A Nanobody Against a Nitrogenase Cofactor Biosynthesis Protein, Round by Round

The target is a dinitrogenase iron-molybdenum cofactor biosynthesis protein from Planctomycetota, and the sequence shown may be only one domain of it. Proteins of this family are linked to building the metal cofactor of nitrogenase, the enzyme that fixes nitrogen.

Target sequence: MKILITAAAPVLSAKVDEHFGRAAYFIIADTETDGFEAIENDNANALTGAGIASAQKVIKIKPEIVLTGSCGPKAEQLLTAANIKIRTGIKGTVEDALKSAGENC

The binder is a nanobody, a single antibody domain that makes most of its contacts through three loops, CDR1, CDR2 and CDR3. Residues are numbered sequentially along each chain, so the binder's numbers do not follow an antibody numbering scheme.

Starting binder sequence: QVQLVESGGGLVQPGGSLRLSCAASGFTFSRYGMNWYRQVPGQGLEWVTSILANGNTFYADSVKGRFTVSRDNPKSTVSLQMNSLKPEDTGVYYCMAEGYAKEYYPHWGQGTQVTVSS

The site on the target is mostly greasy, with acids around it. One loop runs from Ala9 to Ser13, and another holds Asp34, Gly35 and Phe36. Strand residues Tyr25, Ala29, Glu37, Ala38 and Glu40 add to the surface, as do Glu95 and Leu98 from helices.

In the starting model, binder Arg31 (CDR1) and Lys64 (framework) form salt bridges with target Asp34 and Glu40. Binder Tyr37 hydrogen-bonds to target Ser13, and binder Trp47 lies against target Ala9 and Pro10; both are framework residues. CDR2 and CDR3 supply most of the rest. The structures and the binding effects described here are all computed predictions; none has been measured.

Each round swaps one or two binder residues in the best design so far. A swap is kept only if the prediction improves.

Round 1. Two swaps come together: lysine in place of Ser50 in CDR2, and serine in place of Glu98 in CDR3. Ser50 only grazes target Pro10 and Val11. Glu98 rests on target Val11 and Leu12, and its side chain hydrogen-bonds to the backbone of Leu12 and Ser13. The pair is strongly disfavored by the calculation, so neither swap is kept. The model does not place either new side chain reliably. Serine is shorter than glutamate and uncharged, which may cost contacts, but the lysine could share the blame.

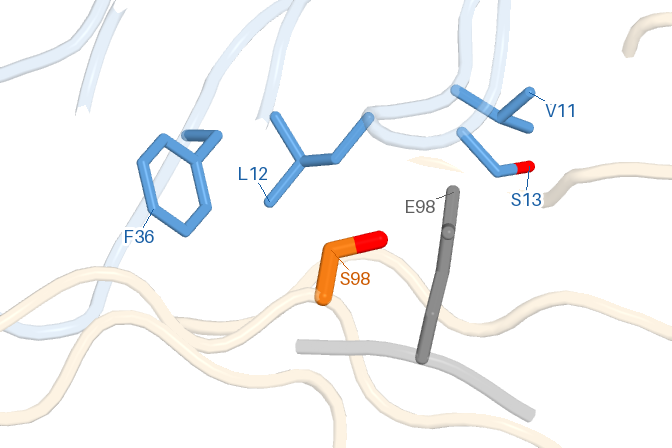
Serine (orange) in place of binder Glu98 (gray), with target Val11, Leu12, Ser13 and Phe36 in blue. Dashes in these pictures mark polar contacts in a single prediction; some don't hold up in repeat predictions, and the text doesn't count them.

Round 2. Leucine goes in place of Tyr100 in CDR3. The tyrosine lies against target Ala29, Gly35, Phe36 and Leu98, and its backbone hydrogen-bonds with the backbone of Gly35. By the model, the variant is about as likely to bind as before, and the tyrosine stays. Leu100 touches target Leu12, Ala29, Asp34, Gly35 and Phe36, while the salt bridge from binder Arg31 to target Asp34 disappears. Leucine is also greasy, which probably explains why so much of the contact survives.

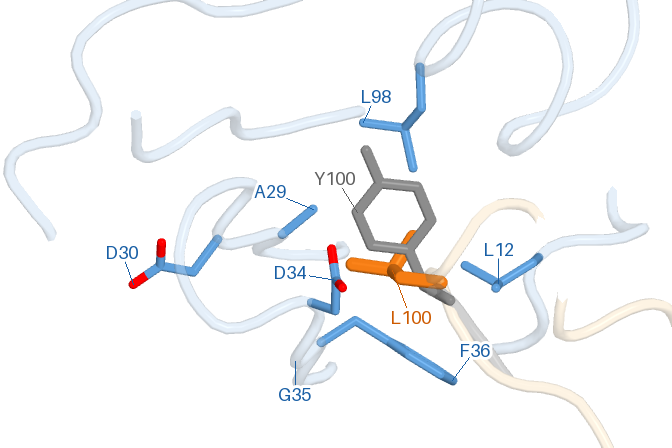
Leucine in place of binder Tyr100, near target Leu12, Ala29, Asp30, Asp34, Gly35, Phe36 and Leu98.

Round 3. Tyrosine goes in place of Phe58 in CDR2, a swap that adds a single hydroxyl group. Phe58 sits against target Pro10, Tyr25 and Ala38. The change is strongly disfavored by the calculation, and Phe58 remains in the best design so far. The new side chain has no dependable position in the model. A likely reason is that the added polar group suits these largely greasy surroundings poorly.

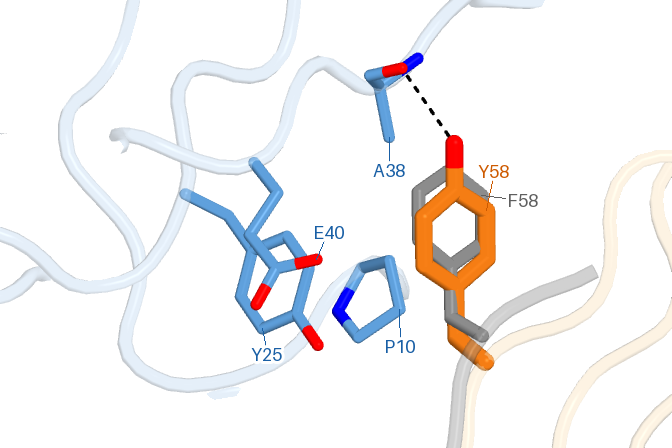
Tyrosine in place of binder Phe58, near target Pro10, Tyr25, Ala38 and Glu40.

Round 4. Both swaps are in CDR2: methionine in place of Ser50, and threonine in place of Leu52. Ser50 makes only slight contact with target Pro10 and Val11, whereas Leu52 covers target Phe36, Glu37 and Ala38. By the model, this variant is less likely to bind, and both original residues stay. Neither replacement is placed with confidence. Threonine is smaller and more polar than leucine, so it may cover Phe36 less well, though the methionine cannot be ruled out as the cause.

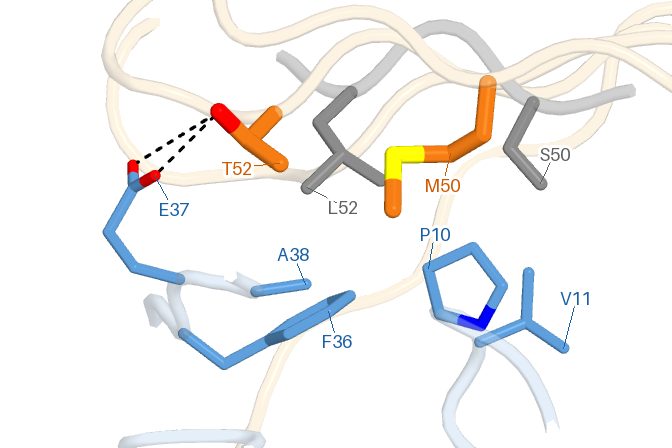
Methionine in place of binder Ser50 and threonine in place of Leu52, near target Pro10, Val11, Phe36, Glu37 and Ala38.

Round 5. Phenylalanine replaces Leu52, and proline replaces Gly99 in CDR3. Leu52 again covers target Phe36, Glu37 and Ala38; Gly99 has only a light touch on target Leu12. The calculation disfavors the combination, and the best design so far is unchanged. Neither new residue has a trustworthy placement. Proline is much more rigid than glycine and may restrict the loop, but the pair does not show which swap does the harm.

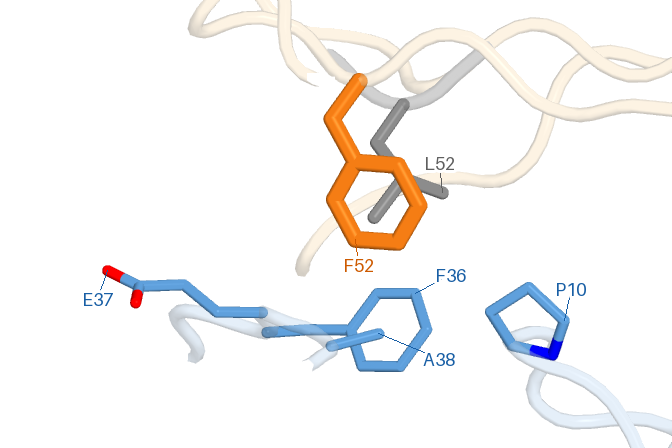
Phenylalanine in place of binder Leu52, near target Pro10, Phe36, Glu37 and Ala38.

Round 6. Leucine goes in place of Glu98, this time with nothing else altered. The glutamate touches target Val11 and Leu12 and hydrogen-bonds to the backbone of Leu12 and Ser13. The variant is much less likely to bind, by the model, and Glu98 stays. No reliable position emerges for the leucine. Its side chain is greasy and cannot form hydrogen bonds, so losing those bonds is the probable cost.

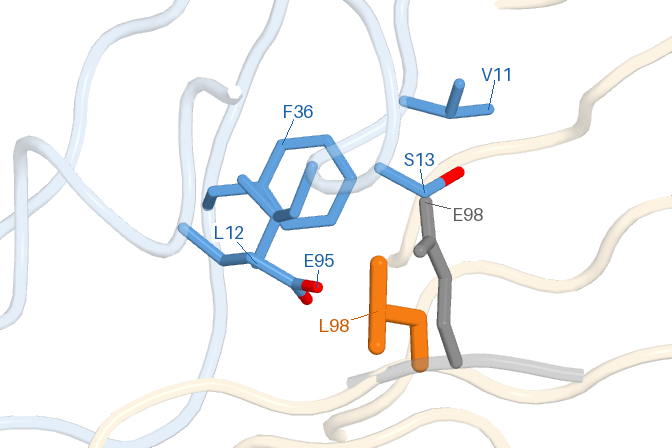
Leucine in place of binder Glu98, near target Val11, Leu12, Ser13, Phe36 and Glu95.

Round 7. Valine goes in place of Glu98, again as a single swap. The residue being removed has the same contacts with target Val11, Leu12 and Ser13. This too is strongly disfavored by the calculation, and the glutamate is retained. The valine's placement is uncertain. Like leucine, it offers no polar group to the target backbone, which fits the same inference.

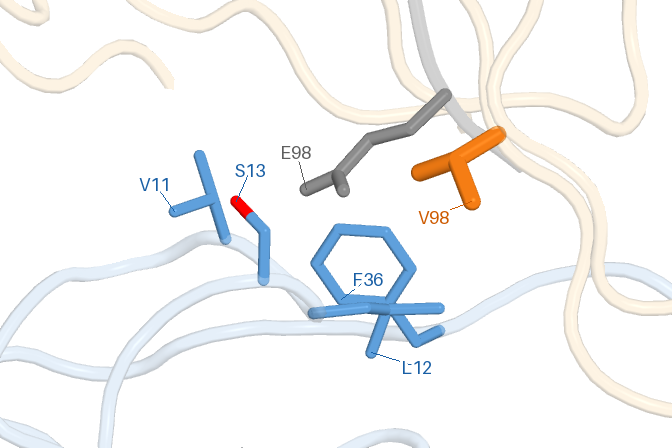
Valine in place of binder Glu98, near target Val11, Leu12, Ser13 and Phe36.

Round 8. Tyrosine replaces Leu52, and phenylalanine replaces Gly99. Leu52 lies on target Phe36, Glu37 and Ala38, while Gly99 only brushes target Leu12. The pair is favored by the calculation, and both swaps are carried forward. Tyr52 keeps all three of leucine's contacts and adds a side-chain hydrogen bond to the backbone of target Pro10. Phe99 has no lasting contact with the target. Elsewhere, the Arg31 salt bridge to target Asp34 and Tyr100's contact with target Ala29 are lost. The new hydrogen bond may help, but the two swaps have not been separated.

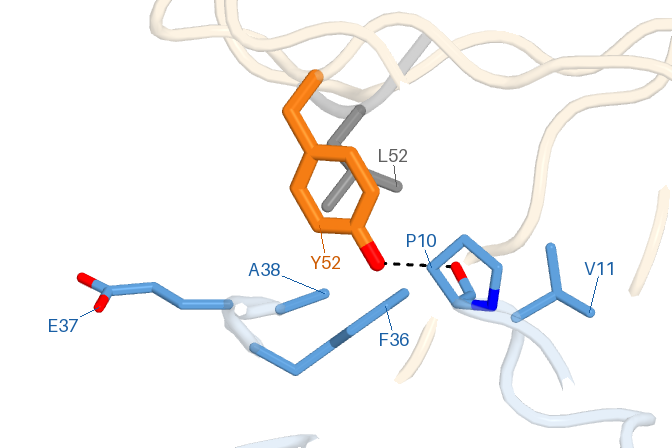
Tyrosine in place of binder Leu52, near target Pro10, Val11, Phe36, Glu37 and Ala38.

Round 9. Isoleucine replaces the newly added Tyr52, and phenylalanine replaces Glu98. Tyr52 covers target Phe36, Glu37 and Ala38 and bonds to the backbone of Pro10; Glu98 holds target Val11, Leu12 and Ser13 as before. By the model, the variant is far less likely to bind, and neither swap is kept. Both new side chains lack a dependable position. Each swap removes a side chain that hydrogen-bonds to the target, a plausible shared cause.

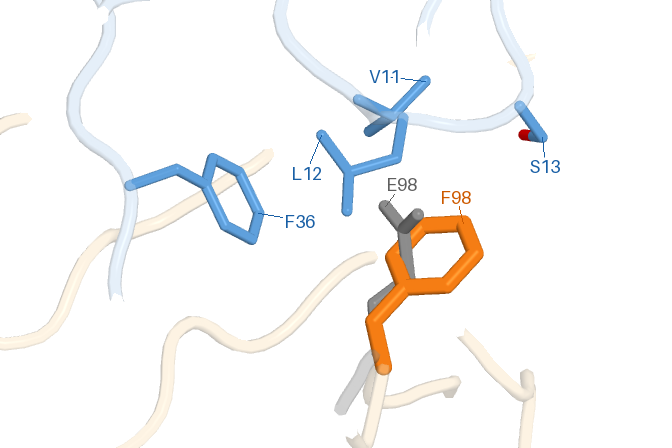
Phenylalanine in place of binder Glu98, laid onto the earlier design's pose, near target Val11, Leu12, Ser13 and Phe36.

Round 10. Glutamate replaces Ser50, and isoleucine replaces Phe58. Ser50 has its slight contact with target Pro10 and Val11, and Phe58 lies against target Pro10, Tyr25 and Ala38. The double swap is strongly disfavored by the calculation, so both residues revert. The model gives no firm placement for either replacement. Isoleucine is greasy but lacks an aromatic ring, and glutamate brings a charge close to greasy residues; either could contribute.

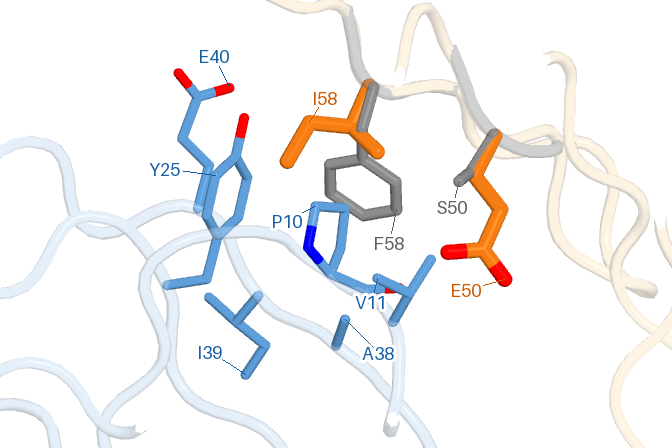
Glutamate in place of binder Ser50 and isoleucine in place of Phe58, laid onto the earlier design's pose, near target Pro10, Val11, Tyr25, Ala38, Ile39 and Glu40.

Round 11. Glutamine goes in place of Tyr104 in CDR3. The tyrosine rests on target Leu12 and Glu95. The model rates the variant less likely to bind, and Tyr104 stays. Gln104 keeps only a faint contact with target Glu95 and none with Leu12. Glutamine is polar and has no ring, so it is probably a weaker partner for the greasy Leu12.

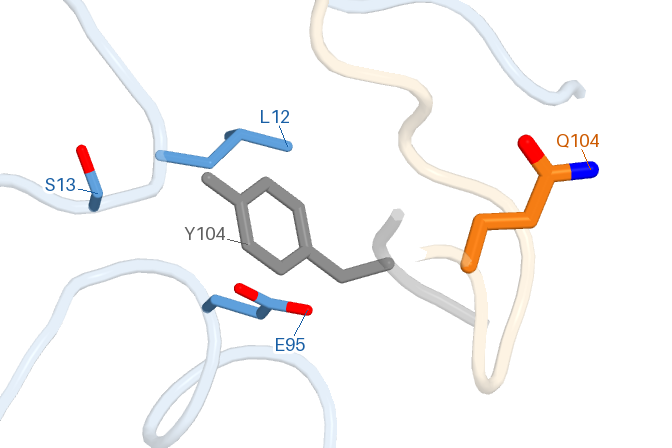
Glutamine in place of binder Tyr104, near target Leu12, Ser13 and Glu95.

Round 12. Isoleucine replaces Asn35 in CDR1, and tryptophan replaces Tyr52. Asn35 merely grazes target Val11, while Tyr52 has its hydrogen bond to the Pro10 backbone and its cover over target Phe36, Glu37 and Ala38. This pair is strongly disfavored by the calculation and is dropped. Neither new side chain is confidently placed. Tryptophan is aromatic but bulkier than tyrosine, so it may fit poorly, though the isoleucine could matter as much.

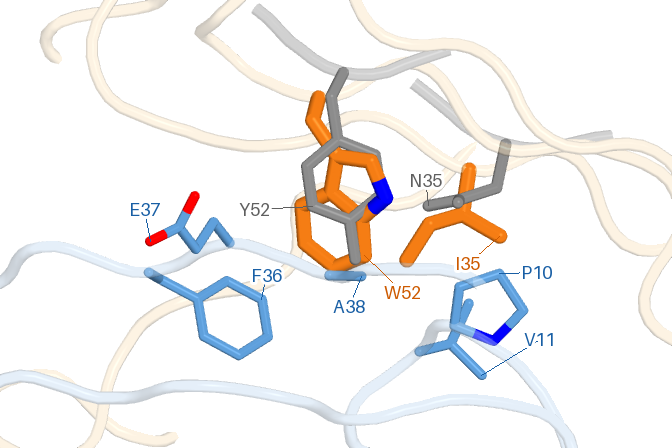
Isoleucine in place of binder Asn35 and tryptophan in place of Tyr52, near target Pro10, Val11, Phe36, Glu37 and Ala38.

Round 13. Phenylalanine replaces Ser50, and tyrosine replaces Glu98. Ser50 contributes a slight touch on target Pro10 and Val11; Glu98 contributes its contacts with Val11 and Leu12 and its bonds to the backbone of Leu12 and Ser13. The variant is much less likely to bind, by the model, and the best design so far stands. Positions for both aromatic residues remain unclear. Tyrosine can form hydrogen bonds but is bulkier than glutamate and uncharged, which may be why it does not substitute here. The phenylalanine is an equally open suspect.

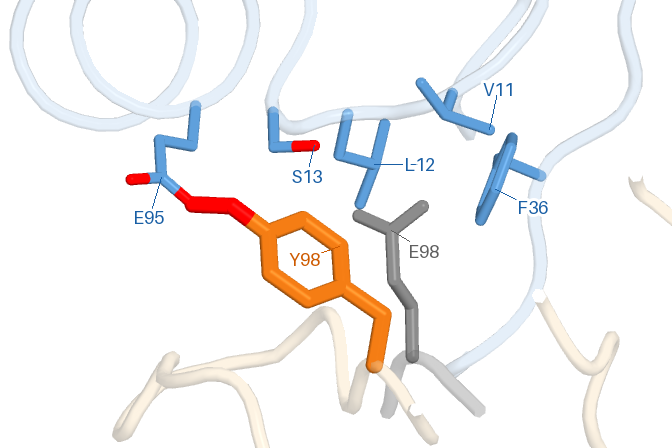
Tyrosine in place of binder Glu98, near target Val11, Leu12, Ser13, Phe36 and Glu95.

Round 14. Isoleucine goes in place of Tyr105, near the end of CDR3. The tyrosine has no steady contact with the target. The swap is favored by the calculation and is carried forward. Ile105 does not touch the target either, but its neighbors shift: the Arg31 salt bridge to target Asp34 returns, Glu98 reaches target Phe36, and Phe99 reaches target Asp34. Glu98 loses its bond to the Ser13 backbone. Any benefit must be indirect, and the contacts do not show how it arises.

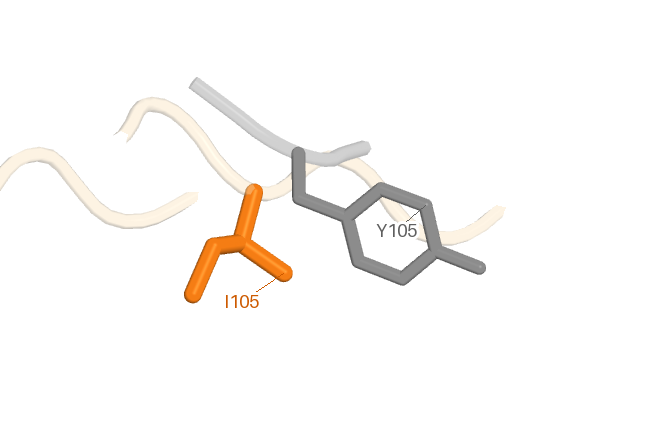
Isoleucine in place of binder Tyr105, with no target residue close enough to be drawn.

Round 15. Proline goes in place of Tyr52, with no second swap. Tyr52 now lies against target Pro10 as well as Phe36, Glu37 and Ala38, and still hydrogen-bonds to the Pro10 backbone. The change is strongly disfavored by the calculation, and the tyrosine stays. Pro52 has no lasting contact with the target, and binder Tyr100 also loses its contacts with target Gly35 and Phe36. Proline is small and has no polar side-chain group, so it probably cannot replace what tyrosine provides.

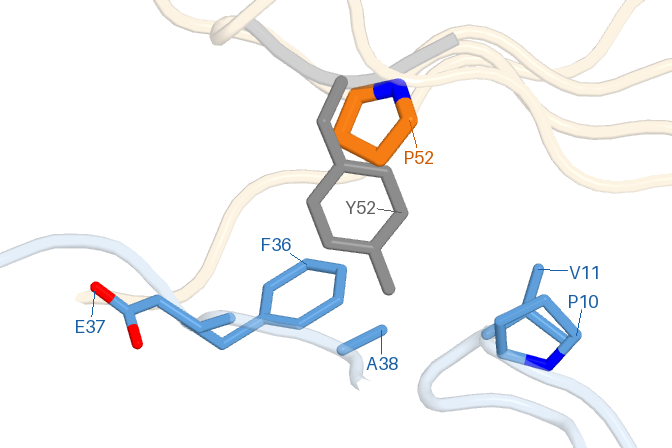
Proline in place of binder Tyr52, near target Pro10, Val11, Phe36, Glu37 and Ala38.

Round 16. Serine goes in place of Gly33 in CDR1. The glycine has no steady contact with the target. The variant is more likely to bind, by the model, and the serine is kept. Ser33 now touches target Phe36. Binder Trp47 gains target Val11 and Phe99 gains target Gly35, while Tyr100 gives up its side-chain contacts with Gly35 and Phe36. The small added side chain may help by filling space beside Phe36.

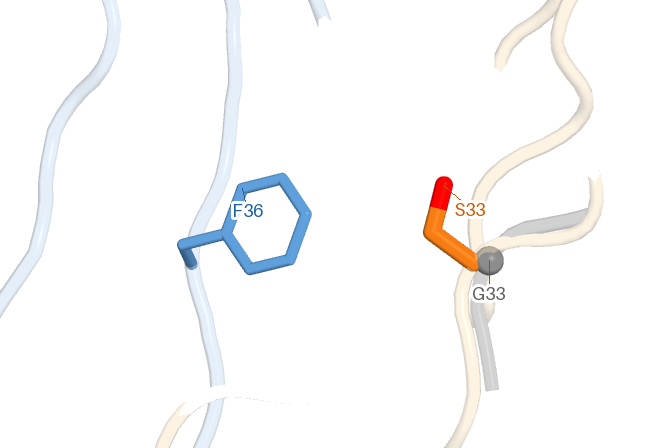
Serine in place of binder Gly33, near target Phe36.

The best design overall carries serine at 33, tyrosine at 52, phenylalanine at 99 and isoleucine at 105. The calculation favors it strongly over the starting binder.

Final binder sequence: QVQLVESGGGLVQPGGSLRLSCAASGFTFSRYSMNWYRQVPGQGLEWVTSIYANGNTFYADSVKGRFTVSRDNPKSTVSLQMNSLKPEDTGVYYCMAEFYAKEYIPHWGQGTQVTVSS

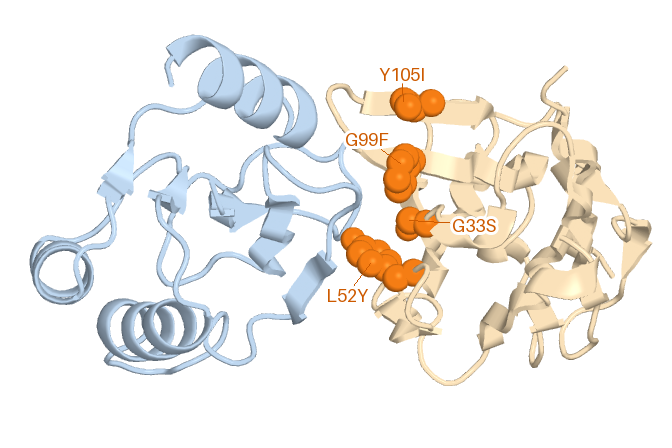
The whole final complex, with the target in pale blue, the binder in pale orange and the side chains that differ from the start as orange spheres.

What does this target want from a binder? The predictions favor a glutamate at binder position 98, where it can meet target Val11 and Leu12 and hydrogen-bond to the loop's backbone. Leucine and valine each fail there alone, while serine, phenylalanine and tyrosine fail only in pairs. Position 58 favors phenylalanine against target Pro10, Tyr25 and Ala38: adding a hydroxyl is predicted to be costly, and isoleucine does poorly alongside another swap.

Position 52 favors tyrosine, which covers target Phe36, Glu37 and Ala38 and bonds to the Pro10 backbone. Proline is a poor choice there, and the evidence against threonine, phenylalanine, isoleucine and tryptophan comes only from pairs. Position 104 favors tyrosine over glutamine, beside target Leu12 and Glu95. Position 100 is more forgiving, since leucine does about as well as tyrosine.

A small serine at 33 is favored beside target Phe36. Isoleucine at 105 is favored too, for reasons the contacts leave open, and phenylalanine at 99 is untested apart from Tyr52. Larger residues at position 50 appear only in disfavored pairs, so they call for caution rather than a firm rule. Arg31 and Lys64 suit the acids Asp34 and Glu40 by charge, and Tyr37 and Trp47 add framework contacts, but none of these four was varied. Above all, the predictions advise against giving up the side-chain hydrogen bonds to the target's Pro10 to Ser13 loop or putting polar groups where the surface is greasy.